The target is a phage integrase SAM-like domain-containing protein from Nocardia, possibly a single domain of it: MAGLIDRVGIDEALKVVETEQEAEFGTVLLVEWLTKYVNSLTGVQDDGRRKYLAYIRNDIIPFFGERAPLDAVTQDTDAAWIVYLQQDKGNAPKTISDKHAILSAMLRAAVEQRPVPLLPYNPCAGMRLPRHDWA

The starting binder is a nanobody, numbered sequentially along its chain: QVQLVESGGGLVQAGGSLRLSCAASRSISNWIRIGWYRQAPGKQRELVADIYNSGTTSYADSVKGRFTIARDNAKNTAYLQMNSLKPEDTAVYYCNAKDPGEGGKELWGQGTQVTVSS

This is the structural model for those sequences.
Amino acid sequence: MAGLIDRVGIDEALKVVETEQEAEFGTVLLVEWLTKYVNSLTGVQDDGRRKYLAYIRNDIIPFFGERAPLDAVTQDTDAAWIVYLQQDKGNAPKTISDKHAILSAMLRAAVEQRPVPLLPYNPCAGMRLPRHDWA
Amino acid sequence: QVQLVESGGGLVQAGGSLRLSCAASRSISNWIRIGWYRQAPGKQRELVADIYNSGTTSYADSVKGRFTIARDNAKNTAYLQMNSLKPEDTAVYYCNAKDPGEGGKELWGQGTQVTVSS
């Protein structure tokens, strides 16, 4: 069930980015890519789509900025965003993990764009996340 | 606490140049965005220019071709080079940034006055 939902959405997002427009790393706005990706998901219920759009508006863009280019997300700024979610937003580890997973998936899709990737690598890959209540 | 301190403002004749500086109290090499805003009396604060960690810059239409934003990571300073100044450029100029080490909080300087005479 879940795999089919994600496959259809990802396929549509990839198709939209295949235009003949010349692409340079960092020329696409973060908010534009993330919003397009979420809106292209076809197997997600409306509540799930609204949740992801809320993550973008309330948690991602307030930190990175409305005019941030896609490549403003780096390993260092991703780590800082996790601290922001934990310390400023007071999010629990599970919530941070959920929000980070969707950002990582959206950026993985940007790396996988053809004919030209929008990013050279996924800056969120392999990021260590906070753990609940470990000594 | 991280501090932003603007300098380089003053009185200049129309057609002249000024270079504003925004000095940070820590390294800026990993800052996402540094920007300059201005506010003239009785007007709303407006974005003049910004620069992202990727090197991408943007400018307000009213200053394109006349102003250049840059950063010098070795000096922890951002600059606004203002050429061909006009009386309508008269304002208090504010430096603004997001520091990832501060949870992405926006930081503001106290501002520096630029006055362009006819």

Every structure and every effect on binding described here is a computational prediction, not a measurement.

The binder's Y52, in CDR2, packs against the target's R67, A68 and P69 and hydrogen-bonds to the A68 backbone. Is Y52H likely to harm binding?

Yes, it is predicted to be very harmful, and the starting design remains the incumbent, the best so far. The variant has no reliable pose. Histidine's smaller, more polar ring probably covers this stretch of target loop too poorly.

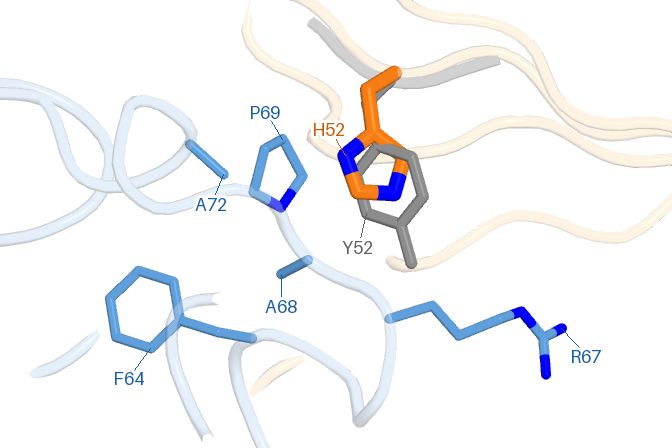
Y52H on the earlier pose near the target's R67, A68 and P69, with the old side chain gray, the new one orange and target residues blue. In every panel, a dashed line is a polar contact in that particular model; the text counts only contacts that most of the models share.

Next door in CDR2, N53 hydrogen-bonds to the backbone of the target's A72. Does N53M weaken or strengthen the association?

It weakens it greatly in the prediction, so the incumbent stays. No convincing complex emerges. Methionine lacks asparagine's amide, and losing the backbone hydrogen bond is a plausible cause.

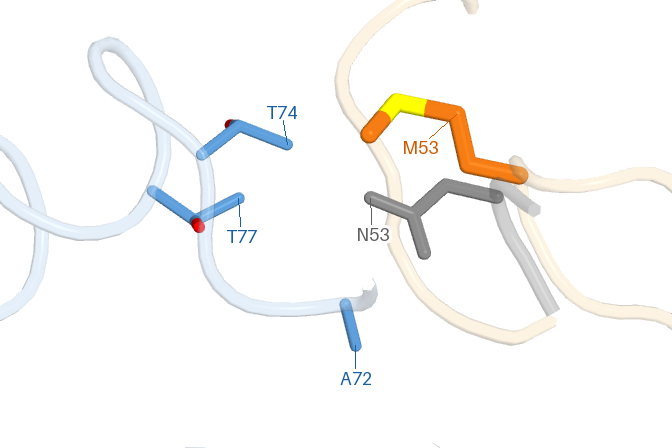
N53M on the earlier pose, beside the target's A72, T74 and T77.

Is complex formation favoured or disfavoured by Y52R, which replaces the ring lying against the target's R67, A68 and P69?

It is computed to be strongly disfavoured, and the mutation is dropped. The binder's placement becomes uncertain. Arginine gives up the aromatic ring and would bring a positive charge close to the target's own R67, either of which could hurt.

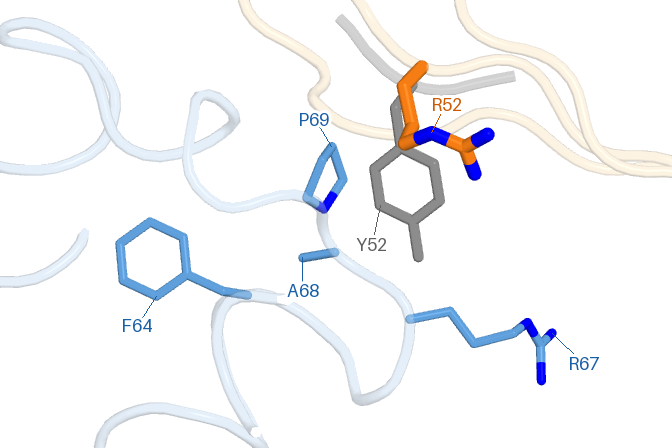
Y52R on the earlier pose, with the target's R67, A68 and P69.

Y52W changes the same tyrosine, with its packing on the target loop and its hydrogen bond to A68. By your best estimate, does it strengthen, weaken or preserve binding?

It strengthens predicted binding and becomes the incumbent. W52 packs on the same three residues without the hydrogen bond. The pose shifts, bringing the binder's R33 near the like-charged target R67, yet the variant still comes out ahead. A broad aromatic face seems to matter more here than the bond does.

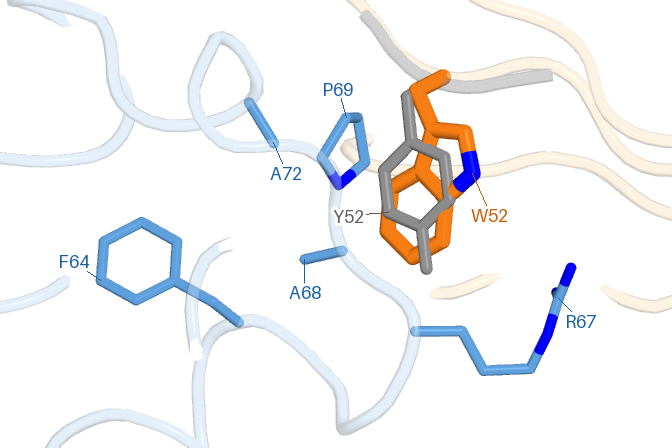
Y52W by the target's R67, A68 and P69, with the old binder laid onto the new pose.

In this incumbent, the binder's N53 both packs on the target's A72 and bonds to its backbone. Does N53Y leave the target bound more firmly?

No, far less firmly according to the model, and N53 is kept. The variant finds no dependable binding position. Tyrosine can form hydrogen bonds, but its hydroxyl sits at the far end of a bulky ring and probably cannot stand in for the short amide.

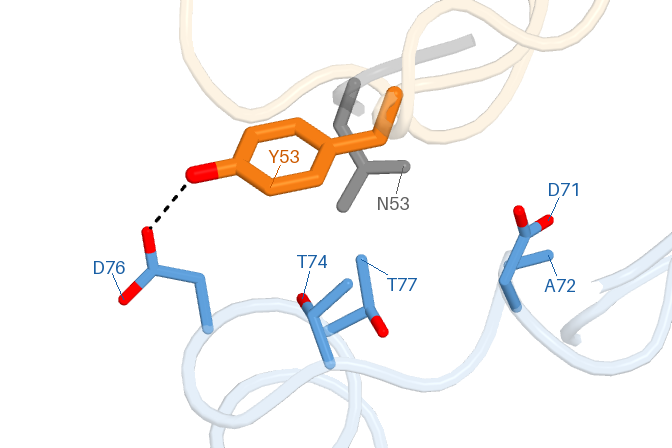
N53Y among the target's D71, A72, T74 and T77.

Further along CDR2, S58 only grazes the target's R67. Should we expect S58F to boost binding?

Yes, a boost is predicted, and F58 joins W52 in the incumbent. The phenylalanine also makes only faint contact with R67, so the contacts do not explain the gain.

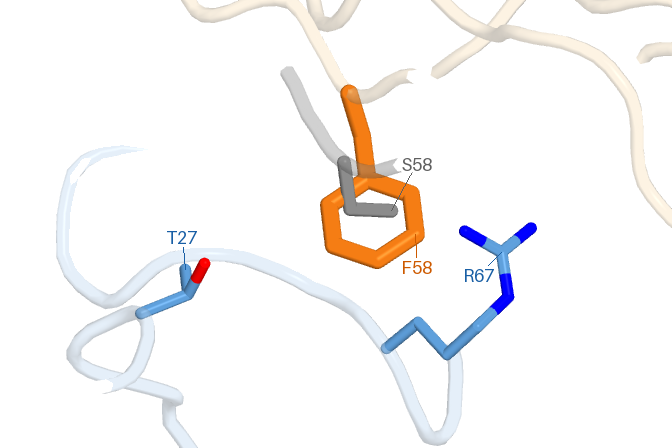
S58F with the target's T27 and R67.

The binder's S54, also in CDR2, packs against the target's D71 and hydrogen-bonds to it. Is S54M likely to be harmful?

No, it is predicted to be beneficial and is carried forward. M54 gives up the hydrogen bond but packs on both D71 and T74. The pose shifts, and the binder's I32, in CDR1, loses its packing on the target's F64. The longer, flexible side chain probably repays these losses by covering more surface.

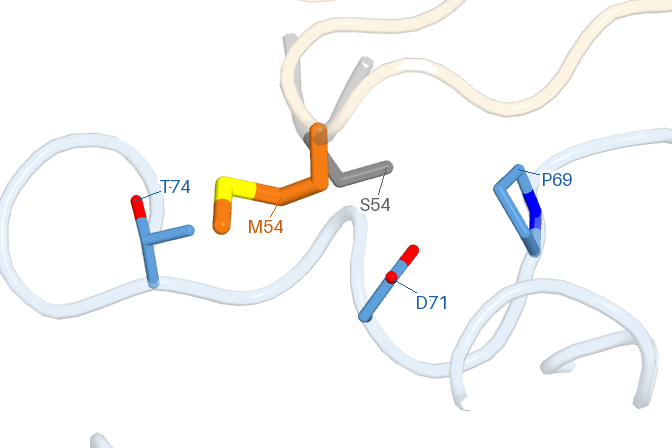
S54M near the target's P69, D71 and T74.

The incumbent's W52 rests on the target's R67, A68 and P69. Does W52M weaken or strengthen the association?

It weakens the modelled association severely, and tryptophan stays. No trustworthy pose is found. Hydrophobic character alone appears insufficient: tyrosine and tryptophan support the complex while histidine, arginine and methionine do not, which suggests a need for a large, flat ring.

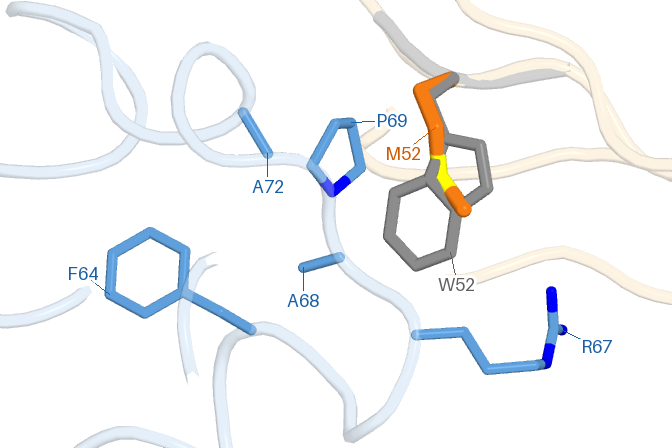
W52M on the earlier pose, against the target's R67, A68 and P69.

In CDR3, K98 packs on the target's F64, and in the starting design it hydrogen-bonded to the backbones of P62 and F63. Is complex formation favoured or disfavoured by K98E?

It is heavily disfavoured in the prediction, leaving the incumbent unchanged. The pose moves, and E98 merely brushes the target from P62 to G65. These residues close a helix, where free backbone carbonyls tend to attract a positive group, so a carboxylate is probably a poor match.

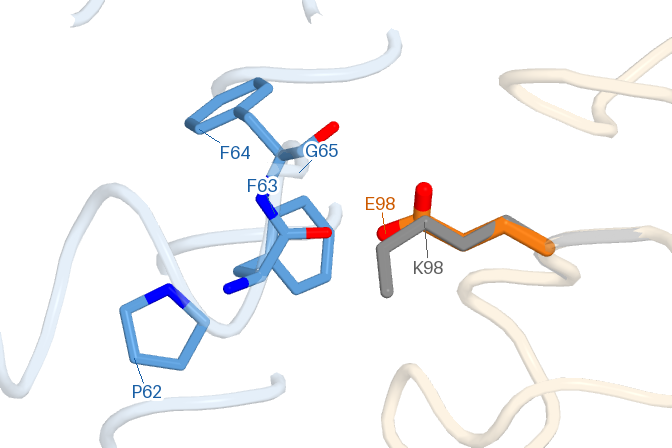
K98E by the target's P62 through G65, with the old binder laid onto the new pose.

N53W puts tryptophan in place of the binder's asparagine that packs on and bonds to the target's A72. Would you estimate that it strengthens, weakens or preserves binding?

It weakens binding sharply, by the computed estimate, and is set aside. The model cannot place the variant with confidence. The ring that suits position 52 is probably too bulky one residue along, where the binder approaches the target's backbone closely.

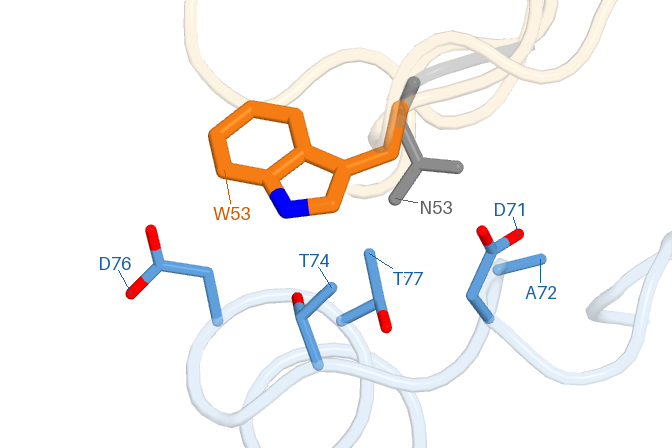
N53W with the target's D71, A72, T74 and T77.

The binder's D50, in CDR2, forms a salt bridge with the target's R67. Does D50S hold the target more firmly than the incumbent does?

No, the predicted hold is much weaker, so D50 remains. There is no well-defined complex. Serine is polar but short and uncharged, and it presumably leaves R67 without a counter-charge at the interface.

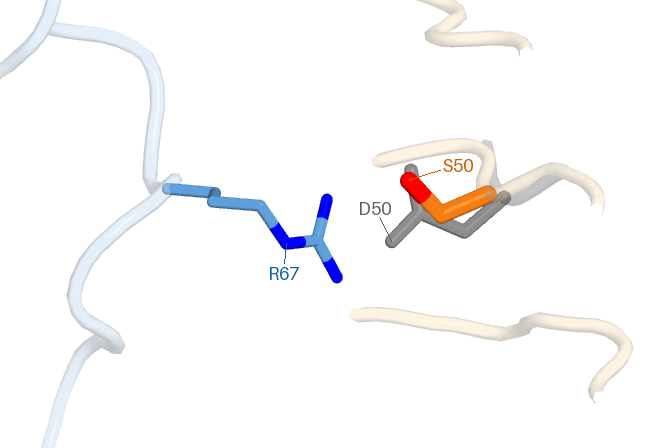
D50S on the earlier pose, with the target's R67.

The binder's F58 makes only light contact with that same arginine. Should we expect F58W to boost binding?

No, the prediction is essentially unchanged, and the incumbent keeps F58. W58 does pack on R67, but the pose shifts and the binder's K98 loses its packing on the target's F64. The gain and the loss may simply cancel.

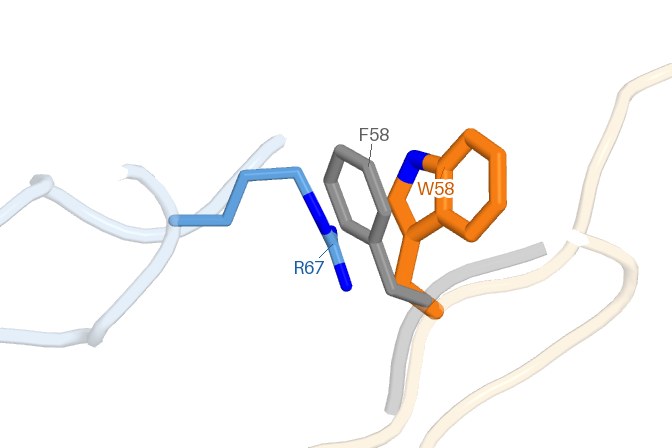
F58W beside the target's R67.

In CDR3, G104 scarcely reaches the target's F63. Is G104V likely to harm binding?

No, it is expected to help, and this variant becomes the incumbent. V104 packs on the target's P62 and Y84, although the binder's I32 no longer packs on F63. Valine likely gives these two rings a compact hydrophobic partner that glycine, with no side chain, cannot offer.

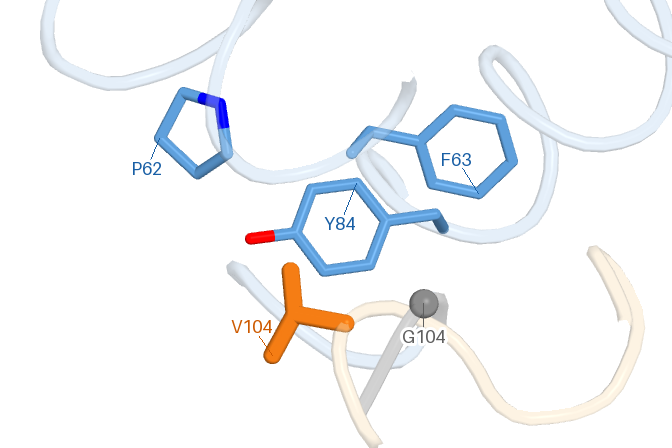
G104V with the target's P62, F63 and Y84.

The binder's N53 still packs on the target's A72 and bonds to its backbone. Does N53F weaken or strengthen the association?

It weakens the predicted association greatly and is not kept. F53 packs on the target's T74 instead, while the binder's I32 gains packing on F63 and F64, and W52 on A72. These additions evidently do not compensate. Methionine and all three aromatic replacements are larger than asparagine and lack its amide, so size, the lost bond or both may be responsible.

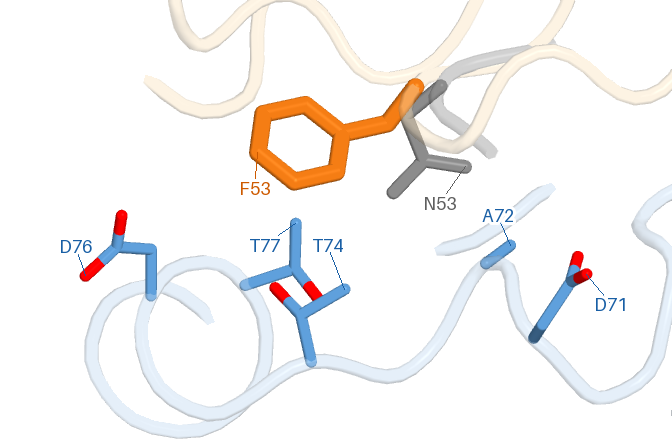
N53F near the target's D71, A72, T74 and T77.

D50G removes the binder side chain that pairs with the target's R67. Is complex formation favoured or disfavoured?

It is strongly disfavoured in the model, and the incumbent stands. The variant has no credible pose. Glycine might also loosen the binder's backbone, but the similar result with serine points to the missing salt bridge as the shared cause.

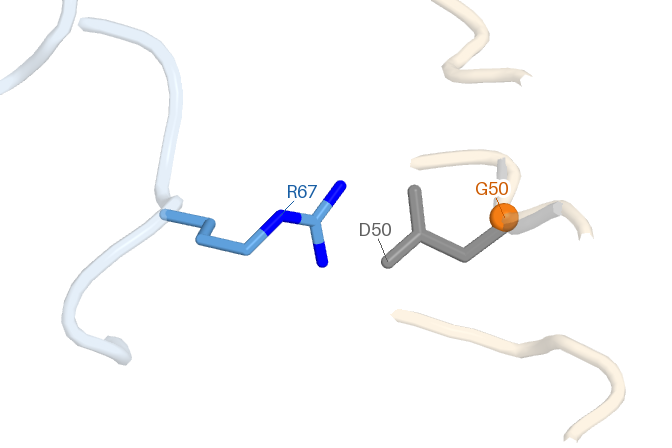
D50G on the earlier pose, with the target's R67.

The incumbent's M54 lies against the target's D71 and T74. What is your best estimate for M54D: does it strengthen, weaken or preserve binding?

It weakens predicted binding by a wide margin, so methionine is retained. No clear docking arrangement is found. Aspartate would set a negative charge beside D71, and since small, neutral serine is tolerated here, repulsion is a likelier explanation than lost bulk alone.

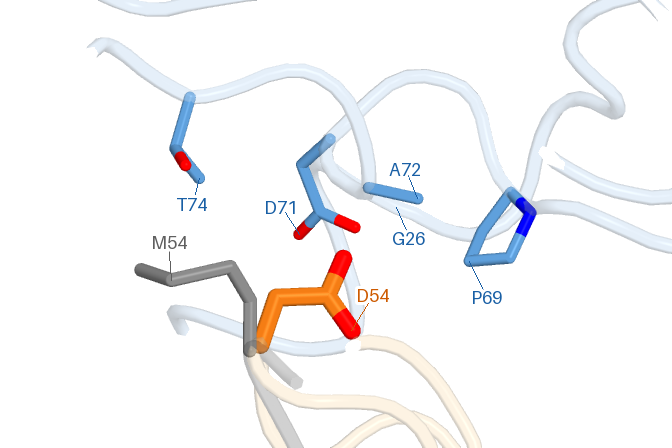
M54D on the earlier pose, near the target's P69, D71 and T74.

The binder's G55, in CDR2, has no lasting contact with the target. Does G55V leave the target bound more firmly?

No, much less firmly in the prediction, and glycine stays. V55 skims the target's E20 and Q21, and the binder's R19 and T57 meet the target's I10 and Q21, respectively. Meanwhile N53 trades its backbone bond from A72 to D71, and M54 loses D71 and T74. Glycine can adopt backbone angles that valine resists, so the mutation may distort the turn that positions these neighbours.

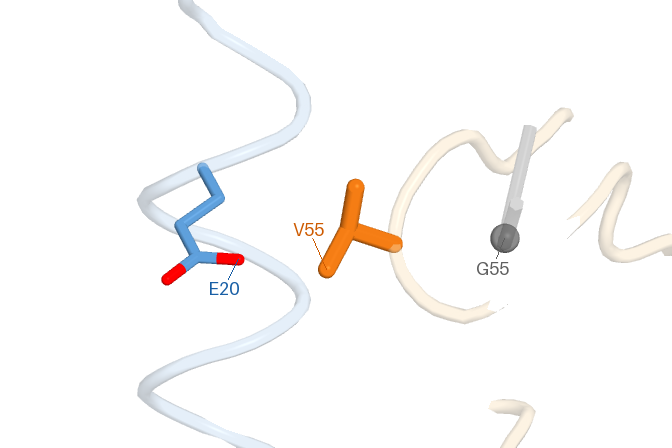
G55V with the target's E20.

The best design overall carries Y52W, S54M, S58F and G104V, and is predicted to bind far better than the start, with a confidently modelled interface: QVQLVESGGGLVQAGGSLRLSCAASRSISNWIRIGWYRQAPGKQRELVADIWNMGTTFYADSVKGRFTIARDNAKNTAYLQMNSLKPEDTAVYYCNAKDPGEGVKELWGQGTQVTVSS

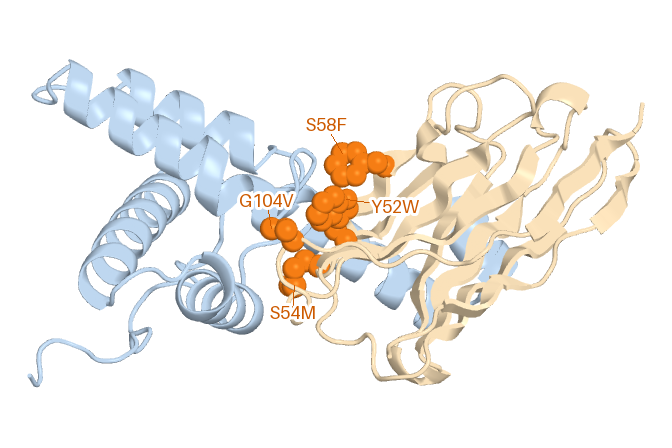
The final complex, with the target pale blue, the binder pale orange and the side chains that differ from the start as orange spheres.

The predictions favour a binder whose CDR2 fits the target's loop from R67 to T74. They call for an acid at binder position 50 to pair with R67, a large aromatic at 52, preferably tryptophan, to cover R67 through P69, and asparagine at 53 to bond with the A72 backbone. Methionine suits 54, across D71 and T74, while phenylalanine and tryptophan serve about equally at 58. The binder's framework L47 adds packing on R67, and its T56 on P69.

On the neighbouring helices, the predictions favour lysine at binder position 98, which in the final design bonds to the P62 and F63 backbones and packs on F64, and a compact hydrophobe such as valine at 104, against P62 and Y84. The binder's P100 also rests on F63 and A80, and its I32 on T77, though neither is varied here.

The changes predicted to cost most are removing the acid at 50, giving up the large ring at 52, adding bulk at 53, placing a negative charge at 54 or 98, and replacing the glycine at 55 with valine.